# Antibody Fv mutations against a bacterial general stress protein

The target is a bacterial general stress protein with an FMN-binding split barrel domain.

Target sequence: MKDRQTTFDRIRALVRGIQFAMLTTESPGGLRSRPMTTLSTDEDGDLWFFVSLRSDVAMEVSQNPHVNLAYSEPDEKKFVSITGRAMIVLDADRKKALWNPMARAWFGGPEDPDLGLIKVSVREAEYWDGVTNQMVSLFEPAMAGVH

Starting heavy chain (HC) and light chain (LC), each numbered sequentially: VH: QVQLPESGPRLVKPSETLSLTCSVSGESISNSNLEWTWIRQHPGKGLEWIGNIFGNGKTHYSPSLKTRLTISIDTSKNQFYLRLNSATAADTAVYYCARSKFLIDPDSPFLLNMGVWGQGTTVTVSS VL: DIVMTQSPLSLPVTPGEPASISCRSSQSVLDSDGNIYLDWYLQKPGQSPQLLIYLASKRFSGVPDRFSGSGSGTYFTLKISRVEAEDVGVYYCMQNYYTDQTFGQGTKVEIK

Structure prediction before any mutation:
């Protein structure tokens, strides 16, 4: 469906310019969230983040891949909730391709042994619609009358 | 308005530690969007990046100096420091501190330029 | 390790003439969003370096529009459309894409 690629383009547009997503993971003590910088969205609609491989979030994602990403820009009334599955990626070429100078506040470079990537595959995305004052899905539901 | 005077001994004996201070005025050294940098310039030569430090304490060092170099920060004094152990005559230079600023542009996140420099301090390593 | 190579290393000029300085990097300094992490600095005689151009083409605050920058991922040019006497000094390119930030050797611009 061309509309699935259009949905990913809309997600990309909605989160563009929002520096941090709150990434929520499952831990033994419940749900935990922390700010993460979105590096990019790719052609498949996946969202990419740098992560320390020694961090709690890397451990939690490895144990349970179900995550939420919340983006908030209140001044522009932009609120996005992304439901997805996360995985840790260690590919050296991908780390080098996604590197940018902002990451040097936390990592020694794209070859830093502590540097990992989180890829989030989007399952559902919702945004705040100021006209209807509710969260609205960016994916069309399975067409009515079939399900 | 932001100023970065360098200070410290101008003469250092060989094998001793070269120690410099950069005093920051006009903004907080702990601001998360800022990178604090040491650069040196040998007599008659070009600029050489030495290393940097962020407000969170993260450092990066030039590979050629890494084994002798420590850069540290004291947020209560609004200062950052250069320590270069086992000084030799090859360390004779003008030393500059500089600030880089991360700019978050609505169209894309980007940075980062050494838009503010100290006036430089000459350090001679000689017996 | 990224090596930055400038050409020419010495550039005598006459005021009012254009000047052009090139810089080549041994590796790309382009990120996935198309940003080019290349700065140009001028060190006037007896002064600290001052920023002229960042992100290959953006003029820093207060820099006259006679200065312009351009480039690709590995080849960069600084142009001065009409050199003025106050423009003498040593010009440095610098990459800040990698944690090991590196300067070019410098190009000395002087009035002949």
């Amino acid at each position: 469906m061309k509309d699935r690629q259009t949905t990913f383009d809309r997600i990309r547009a909605l989160v563009r310019g929002i520096q941090f997503a709150m990434l929520t993971t499952e831990s033994p003590g419940g749900l935990r969230s922390r700010p993460m910088t979105t590096l990019s969205t790719d052609e498949d609609g996946d969202l990419w983040f740098f992560v320390s491989l020694r961090s709690d979030v890397a451990m939690e994602v490895s144990q349970n891949p179900h995550v939420n990403l919340a983006y908030s820009e209140p001044d522009e009334k932009k609120f996005v909730s992304i439901t997805g599955r996360a995985m840790i990626v260690l590919d050296a070429d991908r780390k080098k391709a996604l590197w940018n100078p902002m990451a040097r506040a936390w990592f020694g470079g794209p070859e830093d042994p502590d540097l990992g990537l989180i890829k989030v595959s989007v399952r559902e995305a919702e945004y705040w619609d100021g006209v209807t004052n509710q969260m609205v899905s960016l994916f069309e539901p399975a067409m009515a009358g079939v399900h | 308005q932001v100023q970065l005077p360098e200070s410290g001994p101008r003469l250092v004996k060989p094998s001793e530690t070269l120690s410099l201070t950069c005093s920051v005025s006009g903004e907080s050294i702990s601001n998360s969007n800022l990178e604090w940098t040491w650069i040196r310039q040998h007599p008659g030569k070009g600029l050489e990046w030495i290393g940097n430090i962020f407000g969170n304490g993260k450092t990066h060092y030039s590979p050629s100096l890494k084994t002798r170099l420590t850069i540290s920060i004291d947020t209560s004094k609004n200062q950052f420091y250069l320590r270069l152990n086992s000084a030799t005559a090859a360390d004779t230079a003008v030393y500059y501190c500089a600030r880089s600023k991360f700019l978050i542009d609505p169209d894309s996140p980007f940075l980062l330029n050494m838009g503010v420099w100290g006036q430089g301090t000459t350090v001679t390593v000689s017996s | 390790d990224i090596v930055m190579t400038q050409s020419p290393l010495s550039l005598p000029v006459t005021p009012g003439e254009p000047a052009s300085i090139s810089c080549r990097s041994s590796q790309s300094v382009l990120d996935s969003d198309g940003n080019i992490y290349l700065d140009w600095y001028l060190q006037k005689p007896g002064q600290s370096p001052q920023l002229l151009i960042y992100l290959a083409s953006k003029r820093f605050s207060g820099v006259p529009d006679r200065f312009s920058g351009s480039g690709s991922g590995t080849y960069f040019t600084l142009k001065i459309s009409r050199v003025e006497a106050e423009d003498v000094g040593v010009y440095y390119c610098m990459q800040n894409y990698y944690t090991d930030q590196t300067f070019g050797q410098g190009t000395k611009v002087e009035i002949k």

All structures and binding outcomes here are computational predictions, and none has been measured.

## Trial 1: HC I to W at position 104

HC I104, in CDR-H3, rests against target Q19 and M102. Tryptophan is expected to enhance affinity, and this variant becomes the baseline. The indole leaves M102 and lies along target G17, I18 and Q19, probably covering more of that loop.

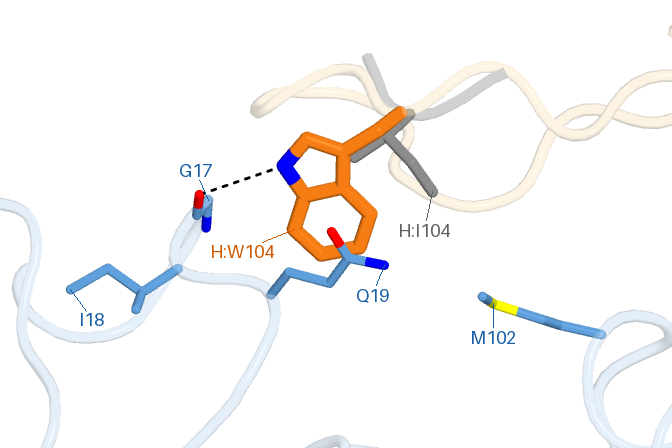
HC I to W at position 104 near target G17, I18, Q19 and M102, with the old side chain gray, the new orange and the target blue. Here and below, any dashes link polar atoms that lie close in one sampled model; the description keeps to bonds found in a majority of the models.

## Trial 2: HC W to E at position 104, HC L to D at position 112

HC W104 covers target G17 to Q19, while HC L112 grazes target P101 and R104. The pair ranks worse. HC D112 forms a salt bridge with target R104, but HC E104 finds no lasting partner and HC D107 loses its bridge to target R16. The added charge pairing apparently cannot offset these losses.

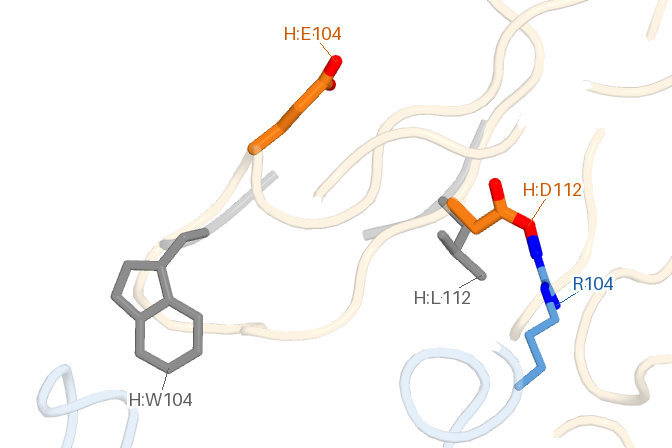
HC W to E at position 104 and L to D at position 112, with target R104 and the old binder overlaid on the new pose.

## Trial 3: HC H to E at position 60

HC H60, in CDR-H2, hydrogen-bonds to the target R104 backbone and contacts R104 and G108. The calculation strongly disfavors glutamate. No reliable pose emerges, so the cause is uncertain, though glutamate cannot donate a hydrogen bond to a backbone carbonyl as histidine can.

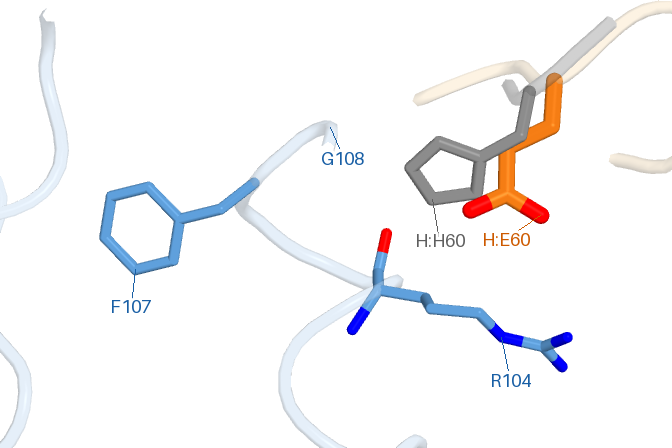
HC H to E at position 60, with target R104, F107 and G108.

## Trial 4: HC W to F at position 104, LC Y to L at position 97

HC W104 spans target G17 to Q19. LC Y97, in CDR-L3, hydrogen-bonds to target W99 and lies against W99 and P101. The variant ranks about level with the baseline and is not retained. HC F104 reaches only Q19, while LC L97 keeps the packing and the main-chain bond. New LC contacts with target K96, L98 and W99 may compensate for the smaller ring.

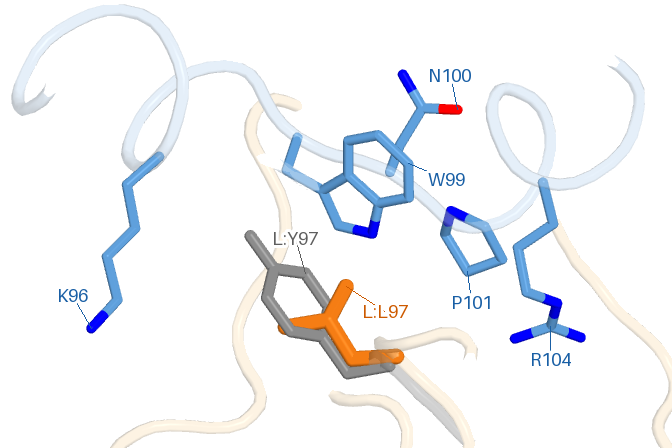
LC Y to L at position 97, with target W99, N100 and P101.

## Trial 5: HC K to W at position 58, LC T to V at position 99

HC K58 lies against target A105 and F107, and LC T99 hydrogen-bonds to the target G108 backbone. Together the mutations are expected to reduce affinity sharply. Valine still packs but lacks the bonding hydroxyl. HC W58 contacts target A105 and W106, and neighboring HC N56 loses its bond to the A105 backbone. Either lost bond could contribute.

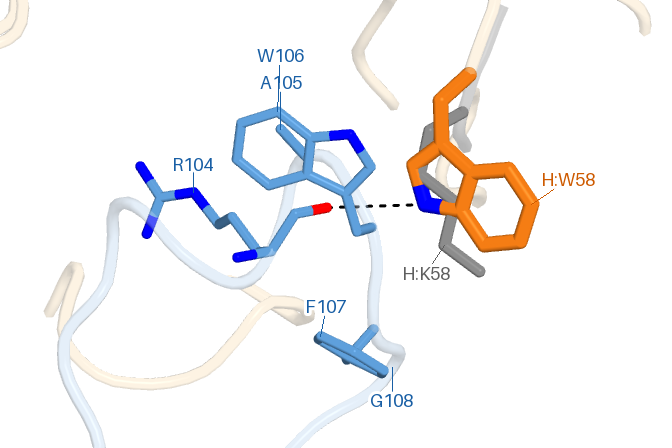
HC K to W at position 58, with target A105, W106 and F107.

## Trial 6: HC K to W at position 58, LC Y to V at position 97

HC K58 touches target A105 and F107, and LC Y97 sits on target W99 and P101. This combination ranks worse. HC N56 again loses its bond, suggesting that tryptophan disturbs its neighbor. LC V97 keeps only the main-chain bond to W99 and may be too short to pack.

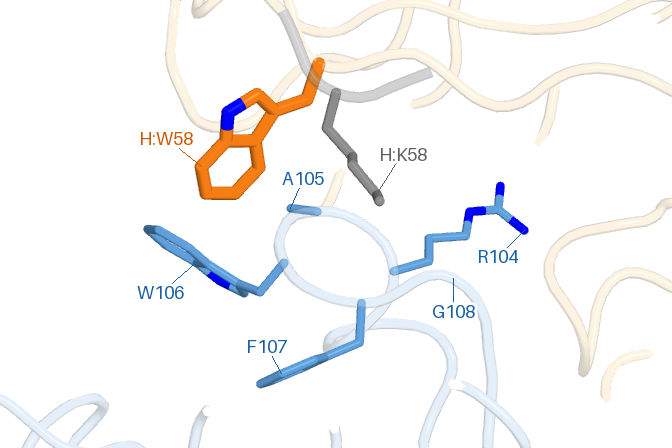
HC K to W at position 58, with target R104 through G108.

## Trial 7: LC S to Y at position 32, LC Y to L at position 97

LC S32, in CDR-L1, only brushes target A97 and L98, while LC Y97 contacts target W99 and P101. The calculation favors the pair, and both mutations enter the baseline. LC Y32 settles against target S40 and L98, and leucine preserves the packing at 97. The larger ring at 32 plausibly fills unused space, although it is not tested alone.

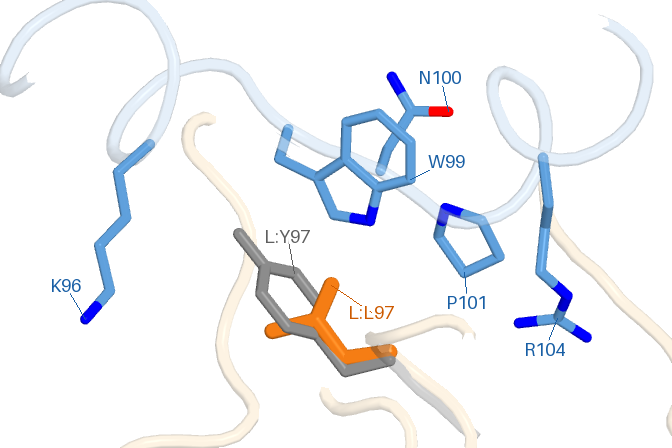
LC Y to L at position 97, with target K96, W99, P101 and R104.

## Trial 8: HC L to E at position 103, HC F to W at position 110

Neither HC L103 nor HC F110 makes stable contact with the target in the baseline. The variant ranks better, and both mutations carry forward. HC W110 packs against target N100 and M102, while HC E103 remains unengaged. The added indole surface is a likely explanation, but an indirect effect of glutamate remains possible.

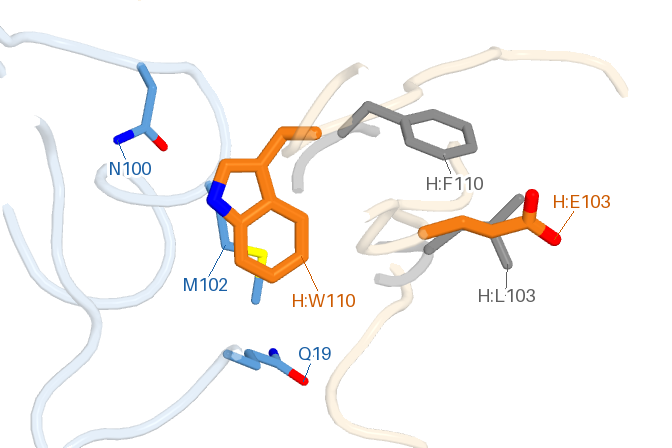
HC F to W at position 110 and L to E at position 103, with target Q19, N100 and M102.

## Trial 9: HC F to Y at position 102

HC F102 sits against target P101 and M102. Tyrosine is expected to reduce affinity. It keeps that packing and adds hydrogen bonds to target R104 and the P101 backbone, so the contacts do not explain the result. Burying a hydroxyl may cost more than those bonds return.

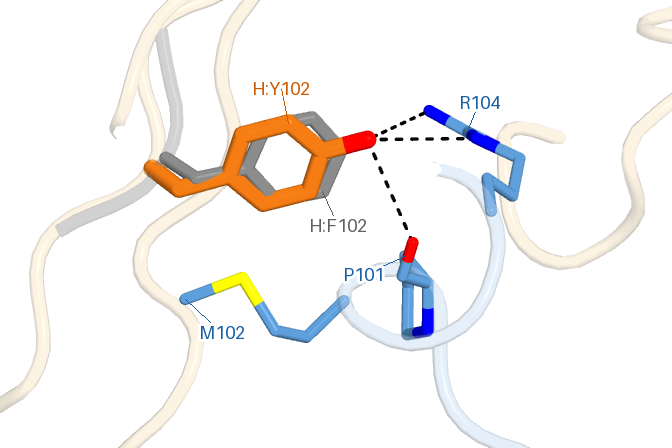
HC F to Y at position 102, with target P101, M102 and R104.

## Trial 10: HC E to K at position 35, LC Q to E at position 27

HC E35, in CDR-H1, forms a salt bridge with target R104, and LC Q27 hydrogen-bonds to target K96. The variant ranks far worse and yields no dependable pose. Placing lysine beside the arginine is a plausible cause, though the LC mutation cannot be judged separately.

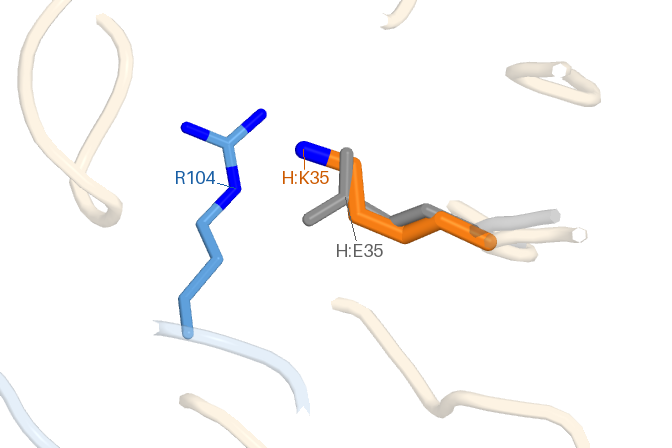
HC E to K at position 35, overlaid on the earlier pose with target R104.

## Trial 11: HC H to R at position 60, LC T to N at position 99

HC H60 and LC T99 hydrogen-bond to the target backbone at R104 and G108, respectively. Replacing both is strongly disfavored by the calculation. HC R60 brings positive charge close to target R104, and LC N99 hardly reaches G108. Repulsion and lost backbone bonds may both matter.

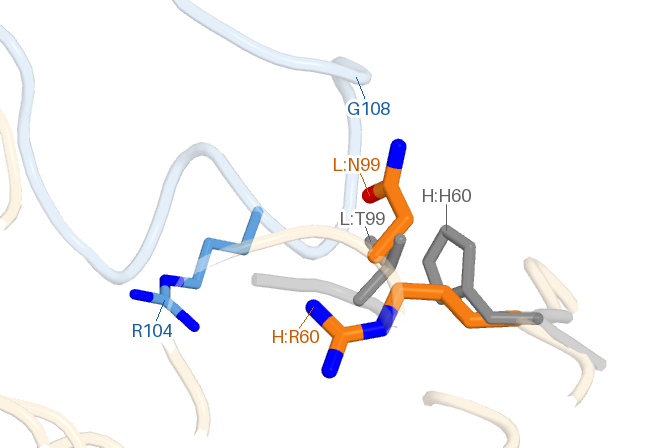
HC H to R at position 60 and LC T to N at position 99, with target R104 and G108 and the old binder overlaid on the new pose.

## Trial 12: LC L to F at position 97

LC L97 contacts target W99 and N100, and its main chain bonds to target W99 and R104. Predicted affinity is essentially unchanged, so leucine stays. Phenylalanine keeps the W99 bond and rests on W99 and P101, suggesting that this site accepts different large hydrophobic side chains.

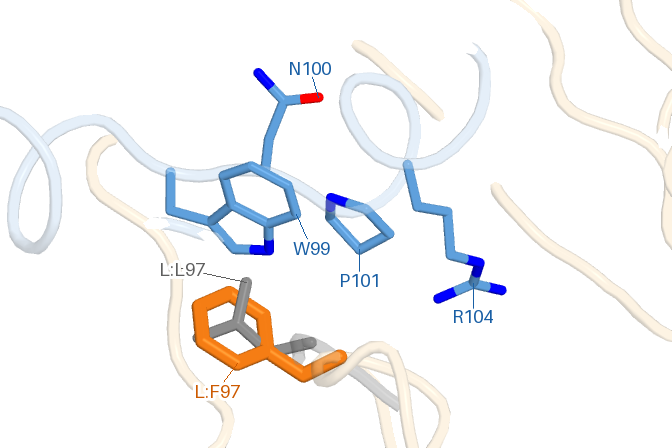
LC L to F at position 97, with target W99, N100, P101 and R104.

## Trial 13: HC K to I at position 58, HC P to L at position 109

HC K58 runs along target A105, W106 and F107, while HC P109 skims target R16. The calculation disfavors the pair, despite new hydrogen bonds elsewhere. HC I58 touches only W106, and HC L109 remains peripheral. Reduced coverage at 58 or a less rigid CDR-H3 could be responsible.

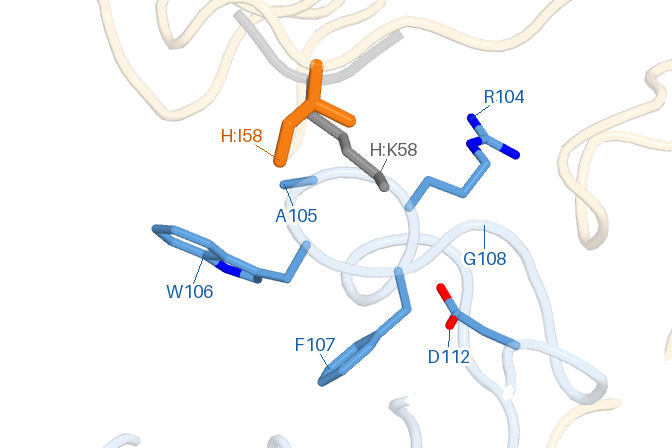
HC K to I at position 58, with target A105, W106 and F107.

## Trial 14: HC S to G at position 32, LC D to H at position 33

HC S32 lightly touches target M102, and LC D33 forms a salt bridge with target R16. The mutations are expected to enhance affinity, and both join the baseline. LC H33 hydrogen-bonds to the target L39 backbone, while HC D107 takes over the bridge to R16. This exchange may explain the gain, although HC G32, still marginal to the interface, could affect loop shape.

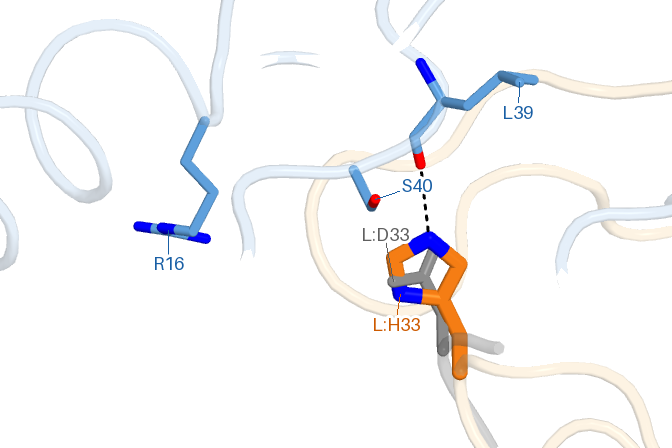
LC D to H at position 33, with target R16, L39 and S40.

## Trial 15: HC G to R at position 32, HC E to A at position 35

HC G32 just reaches target M102, and HC E35 pairs with target R104. This variant ranks far worse. Neither new residue holds a contact with the target. As in trial 10, removing the acid opposite R104 is a likely cause, though neither trial isolates it.

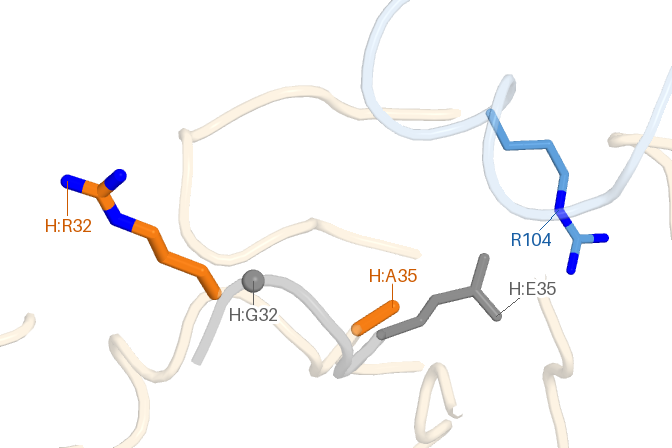
HC E to A at position 35 and G to R at position 32, with target R104.

## Trial 16: HC W to Y at position 104, LC Y to R at position 32

HC W104 lies along target G17 to Q19. LC Y32 bonds to the target L39 backbone and packs against L39, S40, A97 and L98. The pair is expected to reduce affinity. HC Y104 touches the same loop residues, whereas LC R32 hydrogen-bonds to S40 but gives up L39 and A97. That narrower footprint may account for the decline.

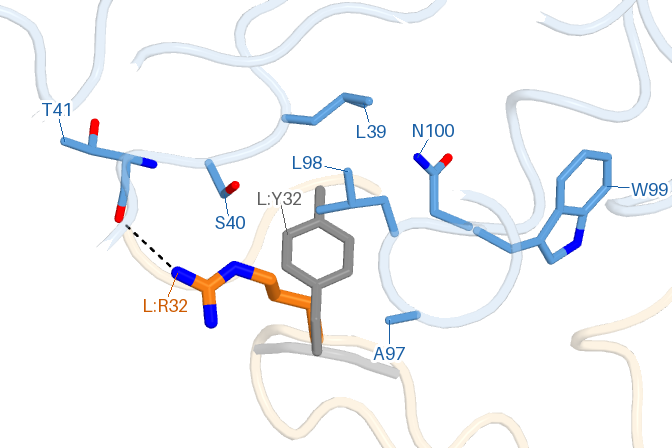
LC Y to R at position 32, with target L39, S40, A97 and L98.

## Final design and target preferences

The best design is the baseline from trial 14, which ranks far better than the start and has a confidently predicted interface. It carries HC G32, E103, W104 and W110, and LC Y32, H33 and L97.

Final sequence: VH: QVQLPESGPRLVKPSETLSLTCSVSGESISNGNLEWTWIRQHPGKGLEWIGNIFGNGKTHYSPSLKTRLTISIDTSKNQFYLRLNSATAADTAVYYCARSKFEWDPDSPWLLNMGVWGQGTTVTVSS VL: DIVMTQSPLSLPVTPGEPASISCRSSQSVLDYHGNIYLDWYLQKPGQSPQLLIYLASKRFSGVPDRFSGSGSGTYFTLKISRVEAEDVGVYYCMQNLYTDQTFGQGTKVEIK

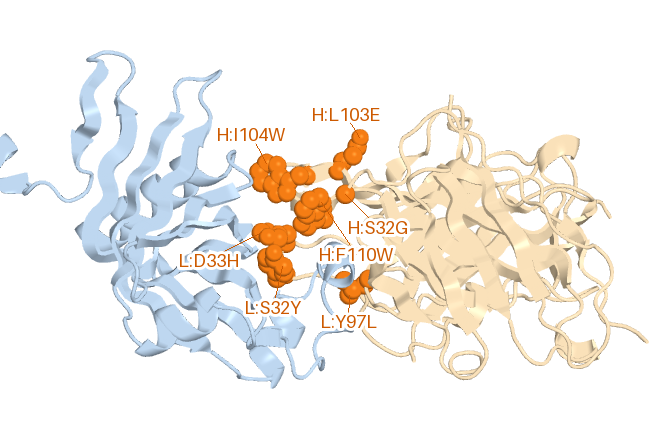
The final complex, with the target pale blue, the binder pale orange and mutated side chains as orange spheres.

The predictions favor a polar core around target R104, with an acid at HC 35 and histidine at HC 60. They also favor keeping HC N56 and LC T99 bonded to the target backbone at A105 and G108, with the long HC K58 lying along A105 to F107.

Around this core, the calculation favors aromatic coverage: HC W104 on target G17 to Q19, HC W110 on N100 and M102, HC F102 on P101 and M102, and LC Y32 between L39 and L98. LC 97 accepts leucine, phenylalanine or tyrosine against target W99. The preferred arrangement also has LC H33 at the target L39 backbone and HC D107 opposite target R16.

Designs rank worse when they place positive charge near target R104, replace HC E35, H60 or K58, remove the LC T99 hydroxyl, or trade broad packing for charged side chains. Much of this evidence comes from paired mutations, but single mutations show that neither glutamate at HC 60 nor an added hydroxyl at HC 102 is favored.